# Designing an antibody Fv against an NrtR winged helix domain

A site that mixes opposite charges with exposed backbone poses a chemical problem: a binder must compensate polar groups for the water it displaces while also covering the nonpolar patches between them. Here such a site spanned the helices and a glycine-containing turn of the NrtR DNA-binding winged helix domain-containing protein from Iodobacter.

Target sequence: MMPIFCLPERFTIAQLKSVTEAIIEKPVQRKSLMHRIEVSSIFNISDEKISSGGRLAQLYSLKPGADLMNFERNLSS

Starting Fv: VH: QVQLQESGGDLVKPGGSLRLSCAASGFTFSSYYMNWVRQAPGKGLEWLSSISEDGSYINYADSVKGRFTISRDNAKNSLYLQMNSLRAEDTAVYYCARLRGPEEGTDEFEYWGQGTLVTVSS VL: QSALTQPPSASGSPGQSVTISCTGTSSDTLAFFDVSWYQQHPGKAPKLMIYENSERPSGVPDRFSGSKSGNTASLTVSGLQAEDEADYFCSSAKINSGYVFGGGTKLTVL

Predicted structure:
């Protein structure tokens, strides 16, 4: 299992998706991940953005005490 | 059905300029980032530039930064590429391309035009 | 130079399976990015065959499949047919550097 340290403190959806897929060893669809982020209580939405591909992409971070492993485990359901 | 049609490719001399156009139909043009991608004869694909929905965010590949300018006219459903200081290595087929969706993370080139050939030669 | 490494050629006989690899570099790792695959016949525009590492657009037959493990993505064409003879390119997004493509693989059907 790759350590959570491979995900930067602030990250894009693409980064979260790829790290999550490596951890759970299953594909994750972007649309499903976006929905889960919107309804989840473990992420902060930054007012900062970054270039990802040609797009200006939203950055996210984990709230203090967030259980990312549990979030990632539940995406497979 | 989504359609993209490039035009404006021509034979130009080194140091010259050329403006490419891409006419879009079959989707809400103003809702999508648009892109230029080129392919030198017998070679691979190279992304050149992206422009956001309203034109407020623009990116360029290092190979063309400072020489090429992307723009759009949403009232005319048109994308443009102004190419200045052209070099032999800019010889390529130029494609306009739309991503799979308007949402962040749909960063796959699902729709392509047929391309327009630019040849830079003495 | 290409940021993603593909073999320059691949071949197979009709009915067989062929796998084309796409490997990132240390500066252009695939570990953090989805991979897409494009098919291109001579004189034609590229056609999206795989997105999000393993998803197929509508109309792409299921004999085209994709996967990604670590820094390597794979496109597998099973039940190989003559019309699969084409160039295949992988691609991914990058932080602060747009999109990158592999150098392409020419697939020959024997």
């Amino acid at each position: 299992m790759m350590p959570i340290f491979c995900l930067p403190e602030r990250f894009t959806i693409a980064q979260l998706k790829s790290v999550t897929e490596a951890i759970i060893e299953k594909p994750v669809q972007r649309k499903s991940l976006m929905h889960r982020i919107e309804v989840s209580s473990i992420f902060n939405i930054s007012d900062e953005k970054i270039s990802s591909g040609g797009r200006l992409a939203q950055l996210y971070s984990l709230k203090p005490g967030a259980d990312l492993m549990n979030f990632e485990r539940n995406l497979s359901s | 059905q989504v359609q993209l049609q490039e035009s404006g490719g021509d034979l130009v001399k080194p140091g010259g300029s050329l403006r490419l156009s891409c006419a879009a139909s079959g989707f809400t043009f103003s809702s999508y980032y648009m892109n230029w991608v080129r392919q030198a004869p017998g070679k691979g694909l190279e992304w050149l530039s992206s422009i956001s929905e309203d034109g407020s965010y623009i990116n360029y590949a290092d190979s063309v930064k400072g020489r090429f300018t992307i723009s759009r006219d949403n009232a005319k459903n048109s994308l443009y590429l102004q190419m200045n200081s052209l070099r032999a290595e800019d010889t390529a087929v130029y494609y306009c391309a739309r991503l799979r969706g308007p949402e962040e993370g749909t960063d796959e080139f699902e729709y392509w035009g047929q391309g327009t050939l630019v040849t830079v030669s003495s | 130079q290409s940021a993603l490494t593909q073999p320059p050629s691949a071949s197979g006989s009709p009915g067989q399976s062929v796998t084309i690899s796409c490997t990132g570099t240390s500066s252009d790792t695939l570990a953090f990015f989805d991979v897409s695959w494009y098919q291109q016949h001579p004189g034609k525009a590229p056609k999206l065959m795989i997105y999000e590492n393993s998803e197929r657009p509508s109309g792409v037959p299921d004999r085209f499949s994709g996967s990604k493990s670590g820094n390597t993505a794979s496109l597998t064409v099973s039940g190989l047919q003559a019309e699969d003879e084409a160039d295949y390119f992988c691609s991914s997004a990058k932080i602060n550097s747009g999109y990158v493509f592999g150098g392409g693989t020419k697939l020959t059907v024997l």

All structures and outcomes were computed, so they are plausible estimates rather than measurements. Antibody residues are marked VH or VL, unmarked residues belong to the target, and numbering is sequential along each chain. Substitutions were carried forward only where stated.

(1) VL Ala93→Lys + VL Gly98→Met made predicted binding much weaker than that of the starting Fv, the initial running best. Both original residues grazed Gly53, and the mutant could not be placed reliably. Longer side chains may have crowded the target's turn.

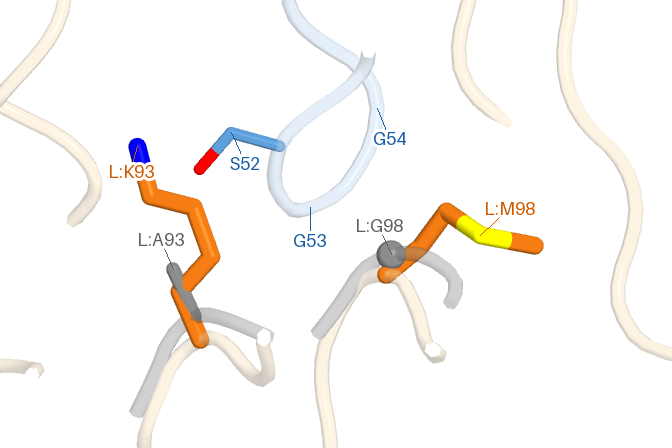
VL Ala93→Lys + VL Gly98→Met near Ser52, Gly53 and Gly54, with old side chains gray, new ones orange and target residues blue. In every panel, a dashed line is a polar contact in that particular model; some don't hold up in repeat predictions, and the text doesn't count them.

(2) With VH Glu108→Pro + VL Tyr99→Val, predicted binding was weaker. Valine kept the tyrosine's contact with Gly53 but lost its packing and hydrogen bond at Gly54, probably for lack of reach. VH position 108 had no consistent contact either way, although proline could have altered its loop.

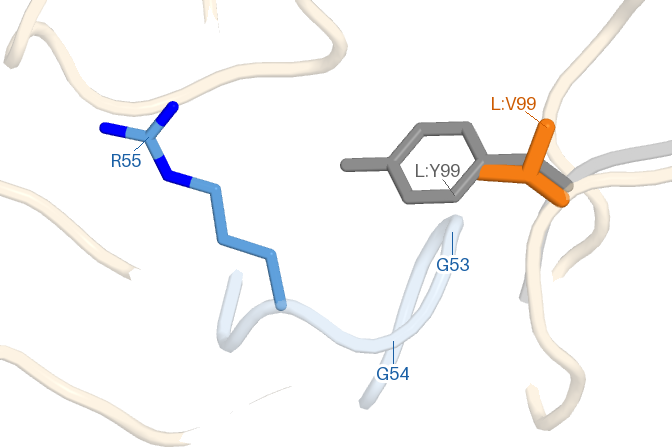
VL Tyr99→Val near Gly53, Gly54 and Arg55.

(3) VL Phe32→Tyr + VL Asn53→Tyr left predicted binding about the same. VL Tyr32 added a hydrogen bond to the Cys6 backbone, and VL Tyr53 lay against Glu21 and Pro27. These additions brought no evident net benefit.

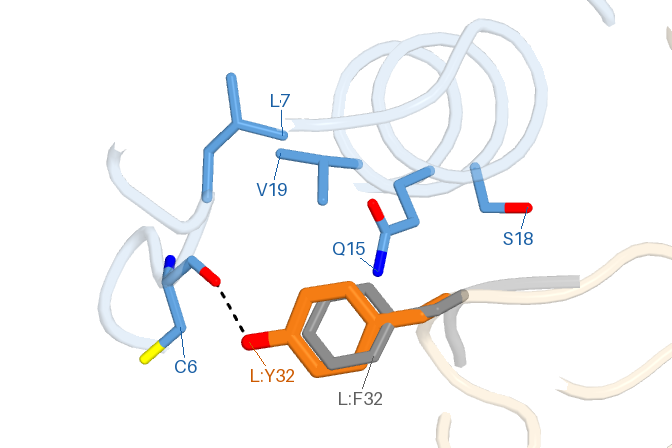
VL Phe32→Tyr near Cys6, Ser18 and Val19.

(4) VH Asp107→Asn + VL Asp34→Glu weakened predicted binding. The neutral amide gave up the salt bridge to Arg55, whereas VL Glu34 kept the bridge to Lys17 and added one to Arg30. Pairing with Arg55 may have mattered more than the new bridge.

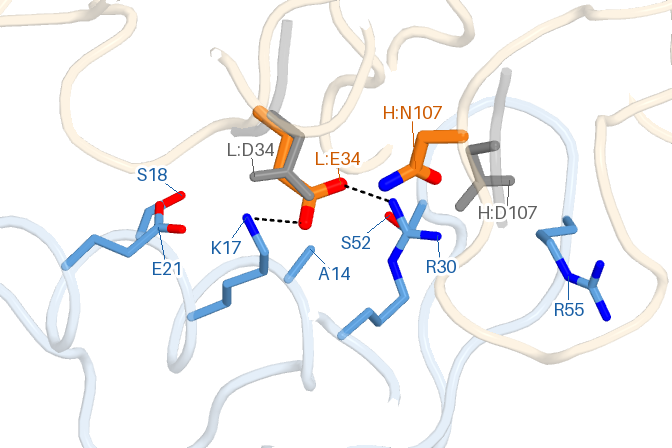
VH Asp107→Asn + VL Asp34→Glu near Lys17, Arg30 and Arg55.

(5) For VL Glu55→Arg + VL Gly98→Pro, predicted binding was much weaker. The arginine reached Gln29, but hydrogen bonds from VH Asn59 to Ser51 and from VH Thr106 to Arg55 disappeared. Proline, which only brushed Gly53, may have distorted a loop that needed glycine's flexibility.

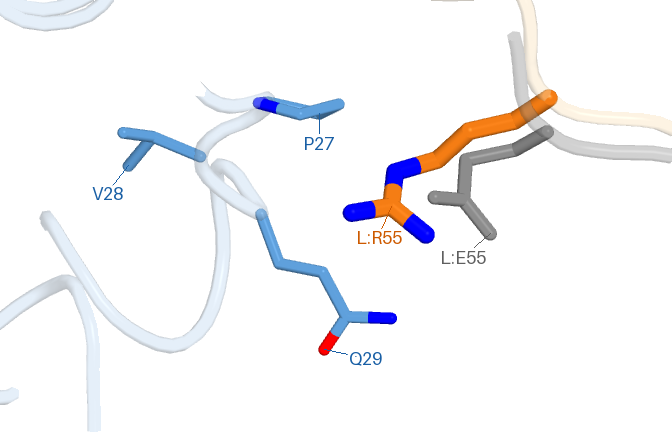
VL Glu55→Arg near Pro27, Val28 and Gln29.

(6) VH Ser50→Tyr + VH Gly105→Asp gave far weaker predicted binding and no dependable model of the complex. The serine had rested against Gly54, and the glycine had skimmed Arg30 and Arg55. Either position may have lacked room for a larger residue.

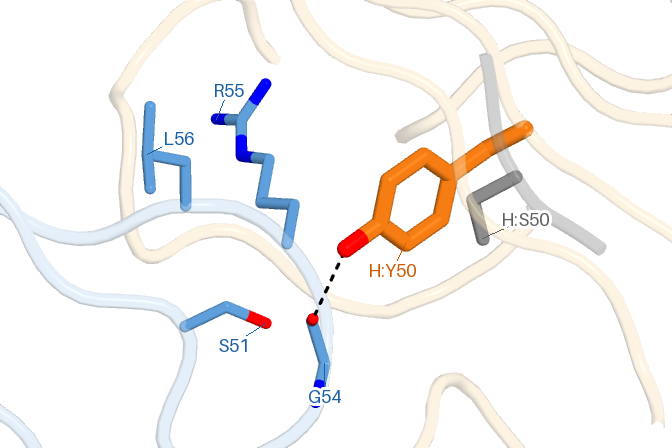
VH Ser50→Tyr near Ser51, Gly54 and Arg55.

(7) After VH Tyr57→Arg + VH Glu104→Asp, predicted binding was much weaker. The arginine bonded to the Gly54 backbone but lost the tyrosine's packing against Arg55, whose charge it may have repelled. The shorter aspartate still bonded to the Gln58 backbone but no longer packed against Ala57 or Gln58.

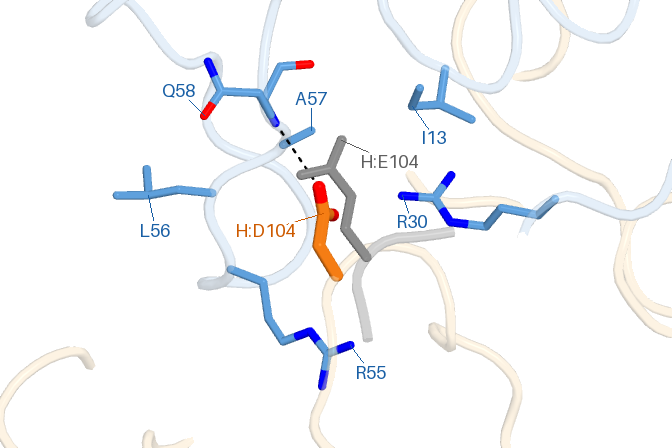
VH Glu104→Asp near Arg55, Ala57 and Gln58.

(8) VH Pro102→Phe + VL Glu52→Asp scarcely changed predicted binding. VH position 102 held Arg55 through its backbone, which phenylalanine could also supply. Shortening the VL acid broke its salt bridge to Lys17, suggesting that this pair was dispensable.

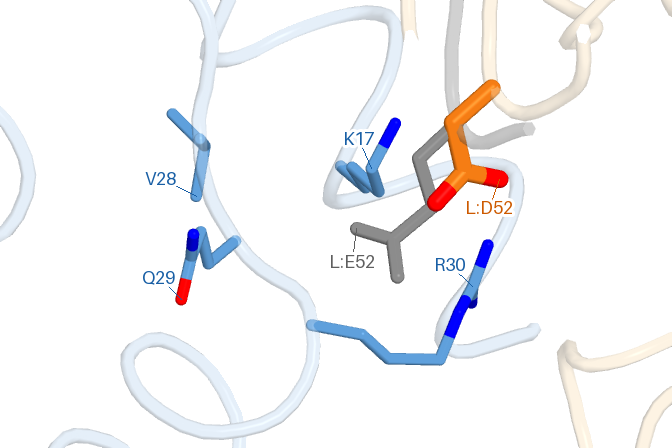
VL Glu52→Asp near Lys17 and Arg30.

(9) VH Tyr33→Glu + VH Glu104→Trp greatly weakened predicted binding. The new glutamate formed a salt bridge with Arg55, and the tryptophan lay across Arg55, Leu56 and Ala57. These gains apparently could not replace the tyrosine's ring packing and the original hydrogen bonds to the Leu56 and Gln58 backbone.

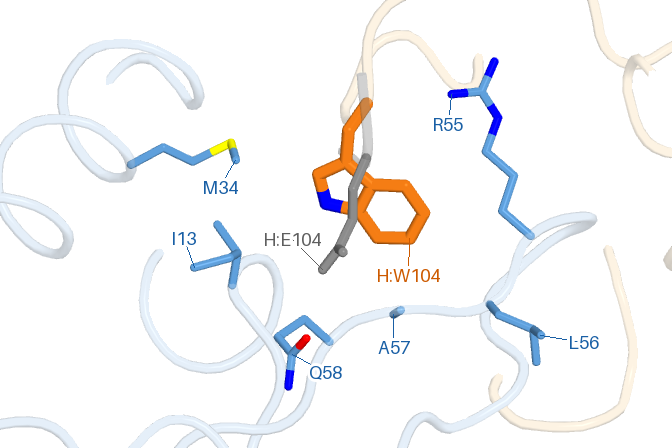
VH Glu104→Trp near Arg55, Leu56, Ala57 and Gln58.

(10) With VH Leu99→Ile + VL Phe33→Leu, predicted binding roughly matched the running best. Packing between VH position 99 and Arg55 loosened, and the backbone of VL position 33 lost its hydrogen bond to Ser18. Neither contact seemed essential.

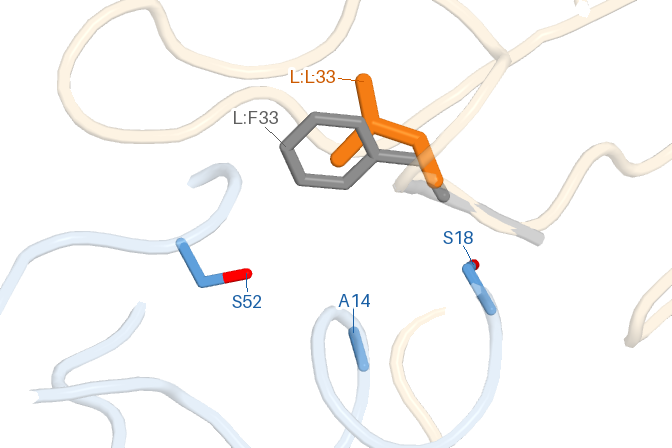
VL Phe33→Leu near Ala14, Ser18 and Ser52.

(11) VH Tyr57→Val + VH Arg100→His produced much weaker predicted binding. Histidine removed a positive charge near Arg30, in principle a benefit, but valine covered only Leu56 where tyrosine had also covered Arg55. As in mutant 7, losing the broad ring was a plausible cause.

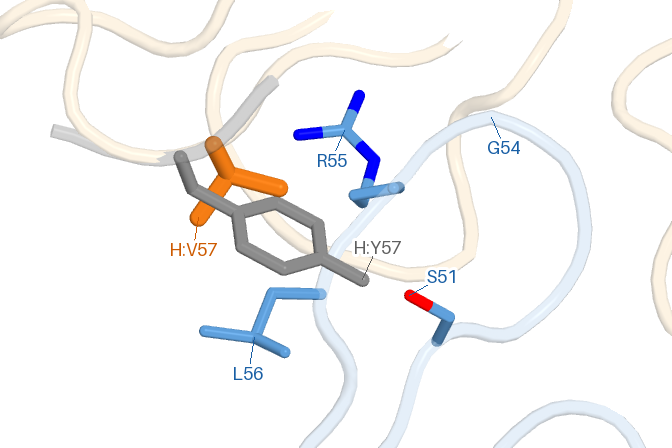
VH Tyr57→Val near Arg55 and Leu56.

(12) VH Tyr33→Phe + VL Tyr51→Phe had little effect on predicted binding. The VH ring still lay against Gly54 and Arg55, so the lost hydroxyl and its bond to the Leu56 backbone appeared unnecessary. The VL framework position made no lasting contact in either form.

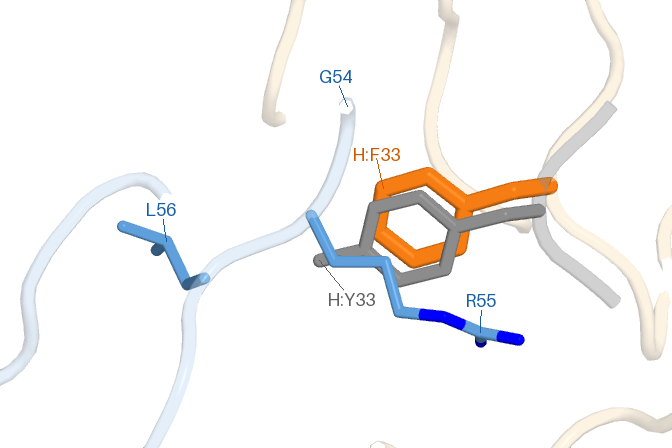
VH Tyr33→Phe near Gly54, Arg55 and Leu56.

(13) VH Thr106→Asp + VL Asp34→Tyr made predicted binding stronger, and this mutant became the running best. VL Asp34 had paired with Lys17 but sat close to the like charge of Glu21. Tyrosine hydrogen-bonded to both and to the Ser18 backbone, so a neutral hydroxyl probably suited this mixed patch better than an acid. VH Asp106 bonded to Arg55 through its backbone, while VH Glu103 gained a salt bridge to Arg30 and VH Glu104 traded its bond to Gln58 for one to Thr12. The shares of the two substitutions could not be separated.

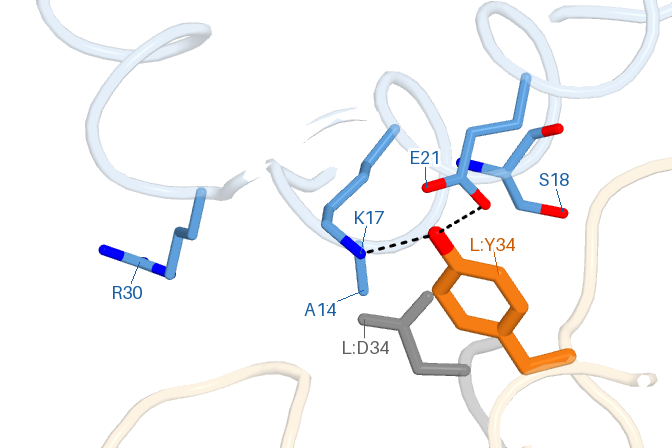
VL Asp34→Tyr near Lys17, Ser18 and Glu21.

(14) VH Tyr33→Ile + VH Pro102→Val left predicted binding about level with the new running best. Isoleucine retained packing against Arg55, though not the contacts with Gly54 and Leu56, and valine preserved the backbone bond to Arg55. Nonpolar bulk seemed sufficient at VH position 33.

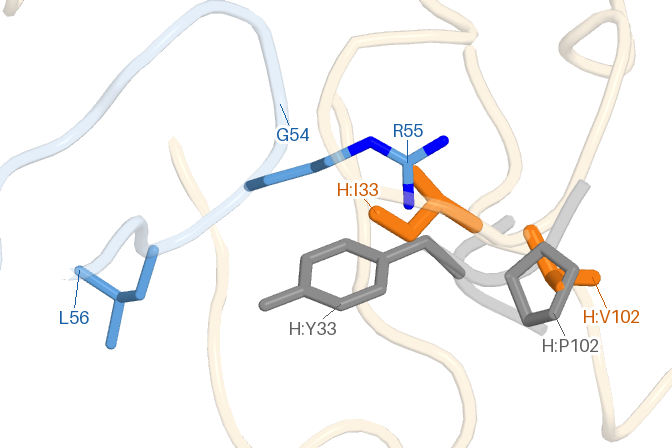
VH Tyr33→Ile + VH Pro102→Val near Gly54, Arg55 and Leu56.

(15) For VH Glu104→Asp + VL Gly98→Ile, predicted binding was far weaker, and the arrangement of the complex was uncertain. The glutamate had engaged Thr12, Ala14, Arg30 and Ala57, while the glycine lay beside Gly53 and Gly54. Shortened reach, crowding at the turn or both could have been responsible.

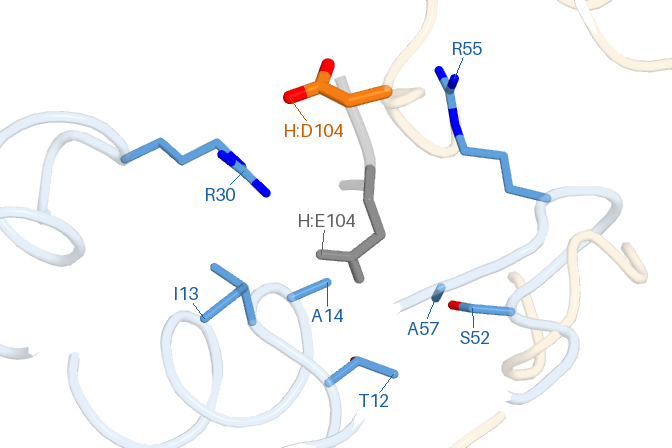
VH Glu104→Asp, overlaid on the earlier design's pose, near Thr12, Ala14, Arg30 and Ala57.

(16) VH Tyr33→Asn + VH Gly105→Arg led to much weaker predicted binding. Asparagine bonded to the Gly54 backbone but no longer covered Arg55. The new arginine lay against Arg30, and VH Glu103 lost its salt bridge there, perhaps because the added bulk and charge disturbed the acidic loop.

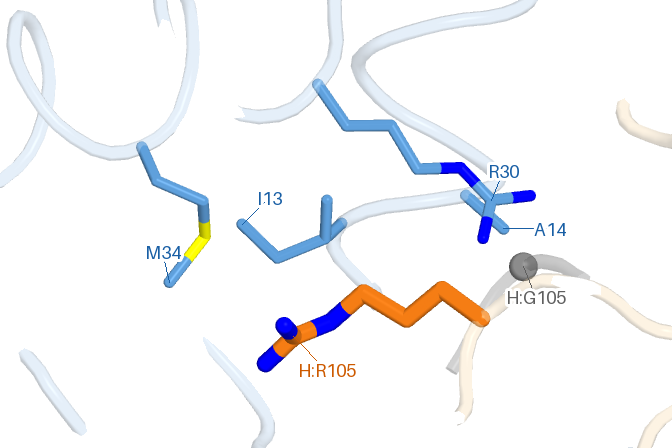
VH Gly105→Arg near Ala14 and Arg30.

(17) With VL Phe32→Val + VL Phe33→Tyr, predicted binding was stronger, and both substitutions were kept. VL Phe32 had touched Cys6, Pro8 and Gln15, and valine exchanged Pro8 for Leu7 and Val19. VL Ala31 also reached Cys6, and VL Asn96 gained hydrogen bonding to Ser51. The compact valine may have fitted this largely nonpolar patch more closely. VL position 33 only grazed Gln15 and Ser18 before and after, although an indirect contribution remained possible.

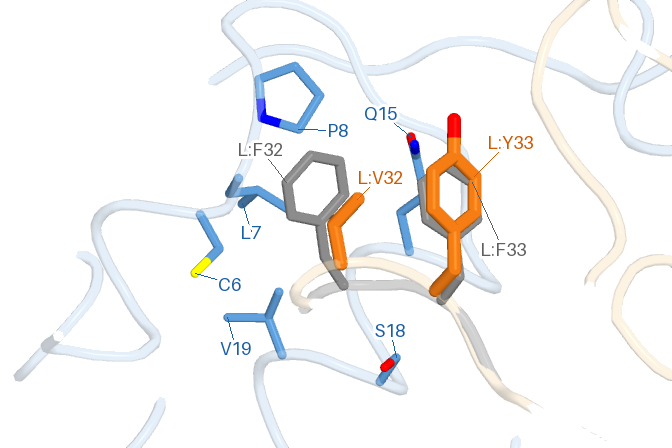
VL Phe32→Val + VL Phe33→Tyr near Cys6, Leu7, Gln15 and Val19.

(18) VH Asp107→Ile + VL Tyr99→Val made predicted binding much weaker. Isoleucine could not form the salt bridge to Arg55, and valine again lost the contacts with Gly54. The mutant thus gave up its hold on adjacent target residues, which probably loosened the fit around the turn.

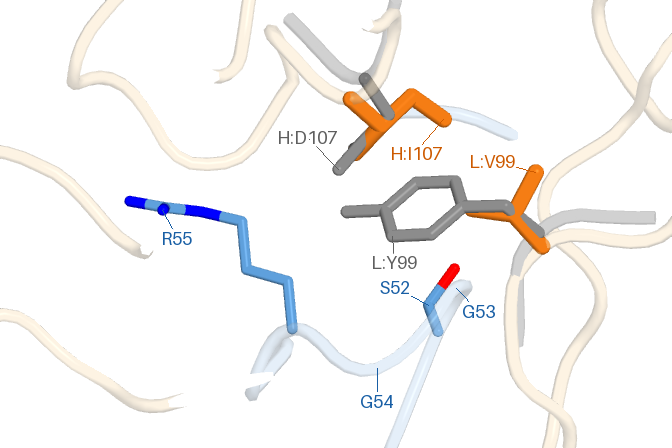
VH Asp107→Ile + VL Tyr99→Val near Gly53, Gly54 and Arg55.

The best design overall was mutant 17, which carried VH Thr106→Asp + VL Phe32→Val + VL Phe33→Tyr + VL Asp34→Tyr. Its predicted binding was stronger than that of the starting Fv, and its interface was modelled with confidence.

Final Fv: VH: QVQLQESGGDLVKPGGSLRLSCAASGFTFSSYYMNWVRQAPGKGLEWLSSISEDGSYINYADSVKGRFTISRDNAKNSLYLQMNSLRAEDTAVYYCARLRGPEEGDDEFEYWGQGTLVTVSS VL: QSALTQPPSASGSPGQSVTISCTGTSSDTLAVYYVSWYQQHPGKAPKLMIYENSERPSGVPDRFSGSKSGNTASLTVSGLQAEDEADYFCSSAKINSGYVFGGGTKLTVL

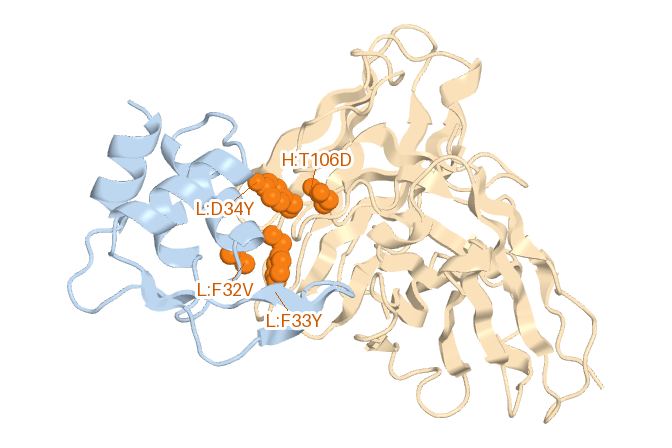
The final complex, with the target pale blue, the Fv pale orange and side chains that differ from the start as orange spheres.

At the target's turn, the predictions favored surrounding Arg55 with complementary groups: the charge of VH Asp107, the backbone of VH residues 101 to 103, the ring of VH Tyr57 and an aromatic or aliphatic side chain at VH position 33. VL Tyr99 covered Gly53 and Gly54, while VL Ile95 and VL Asn96 held the preceding strand. On the helical face, they favored the long acids VH Glu103 and VH Glu104 toward Arg30, a neutral tyrosine at VL position 34 between Lys17 and Glu21, and a compact nonpolar residue at VL position 32 beside Leu7 and Val19.

The predictions disfavored mutants that neutralized VH Asp107, replaced VH Glu104, VH Tyr57 or VL Tyr99, or put glutamate or asparagine at VH position 33. They also argued for keeping VL Gly98 and VH Gly105 and, less certainly, small residues at VH position 50 and VL position 93. Because substitutions always came in pairs, these preferences remained inferences, best supported where different mutants agreed.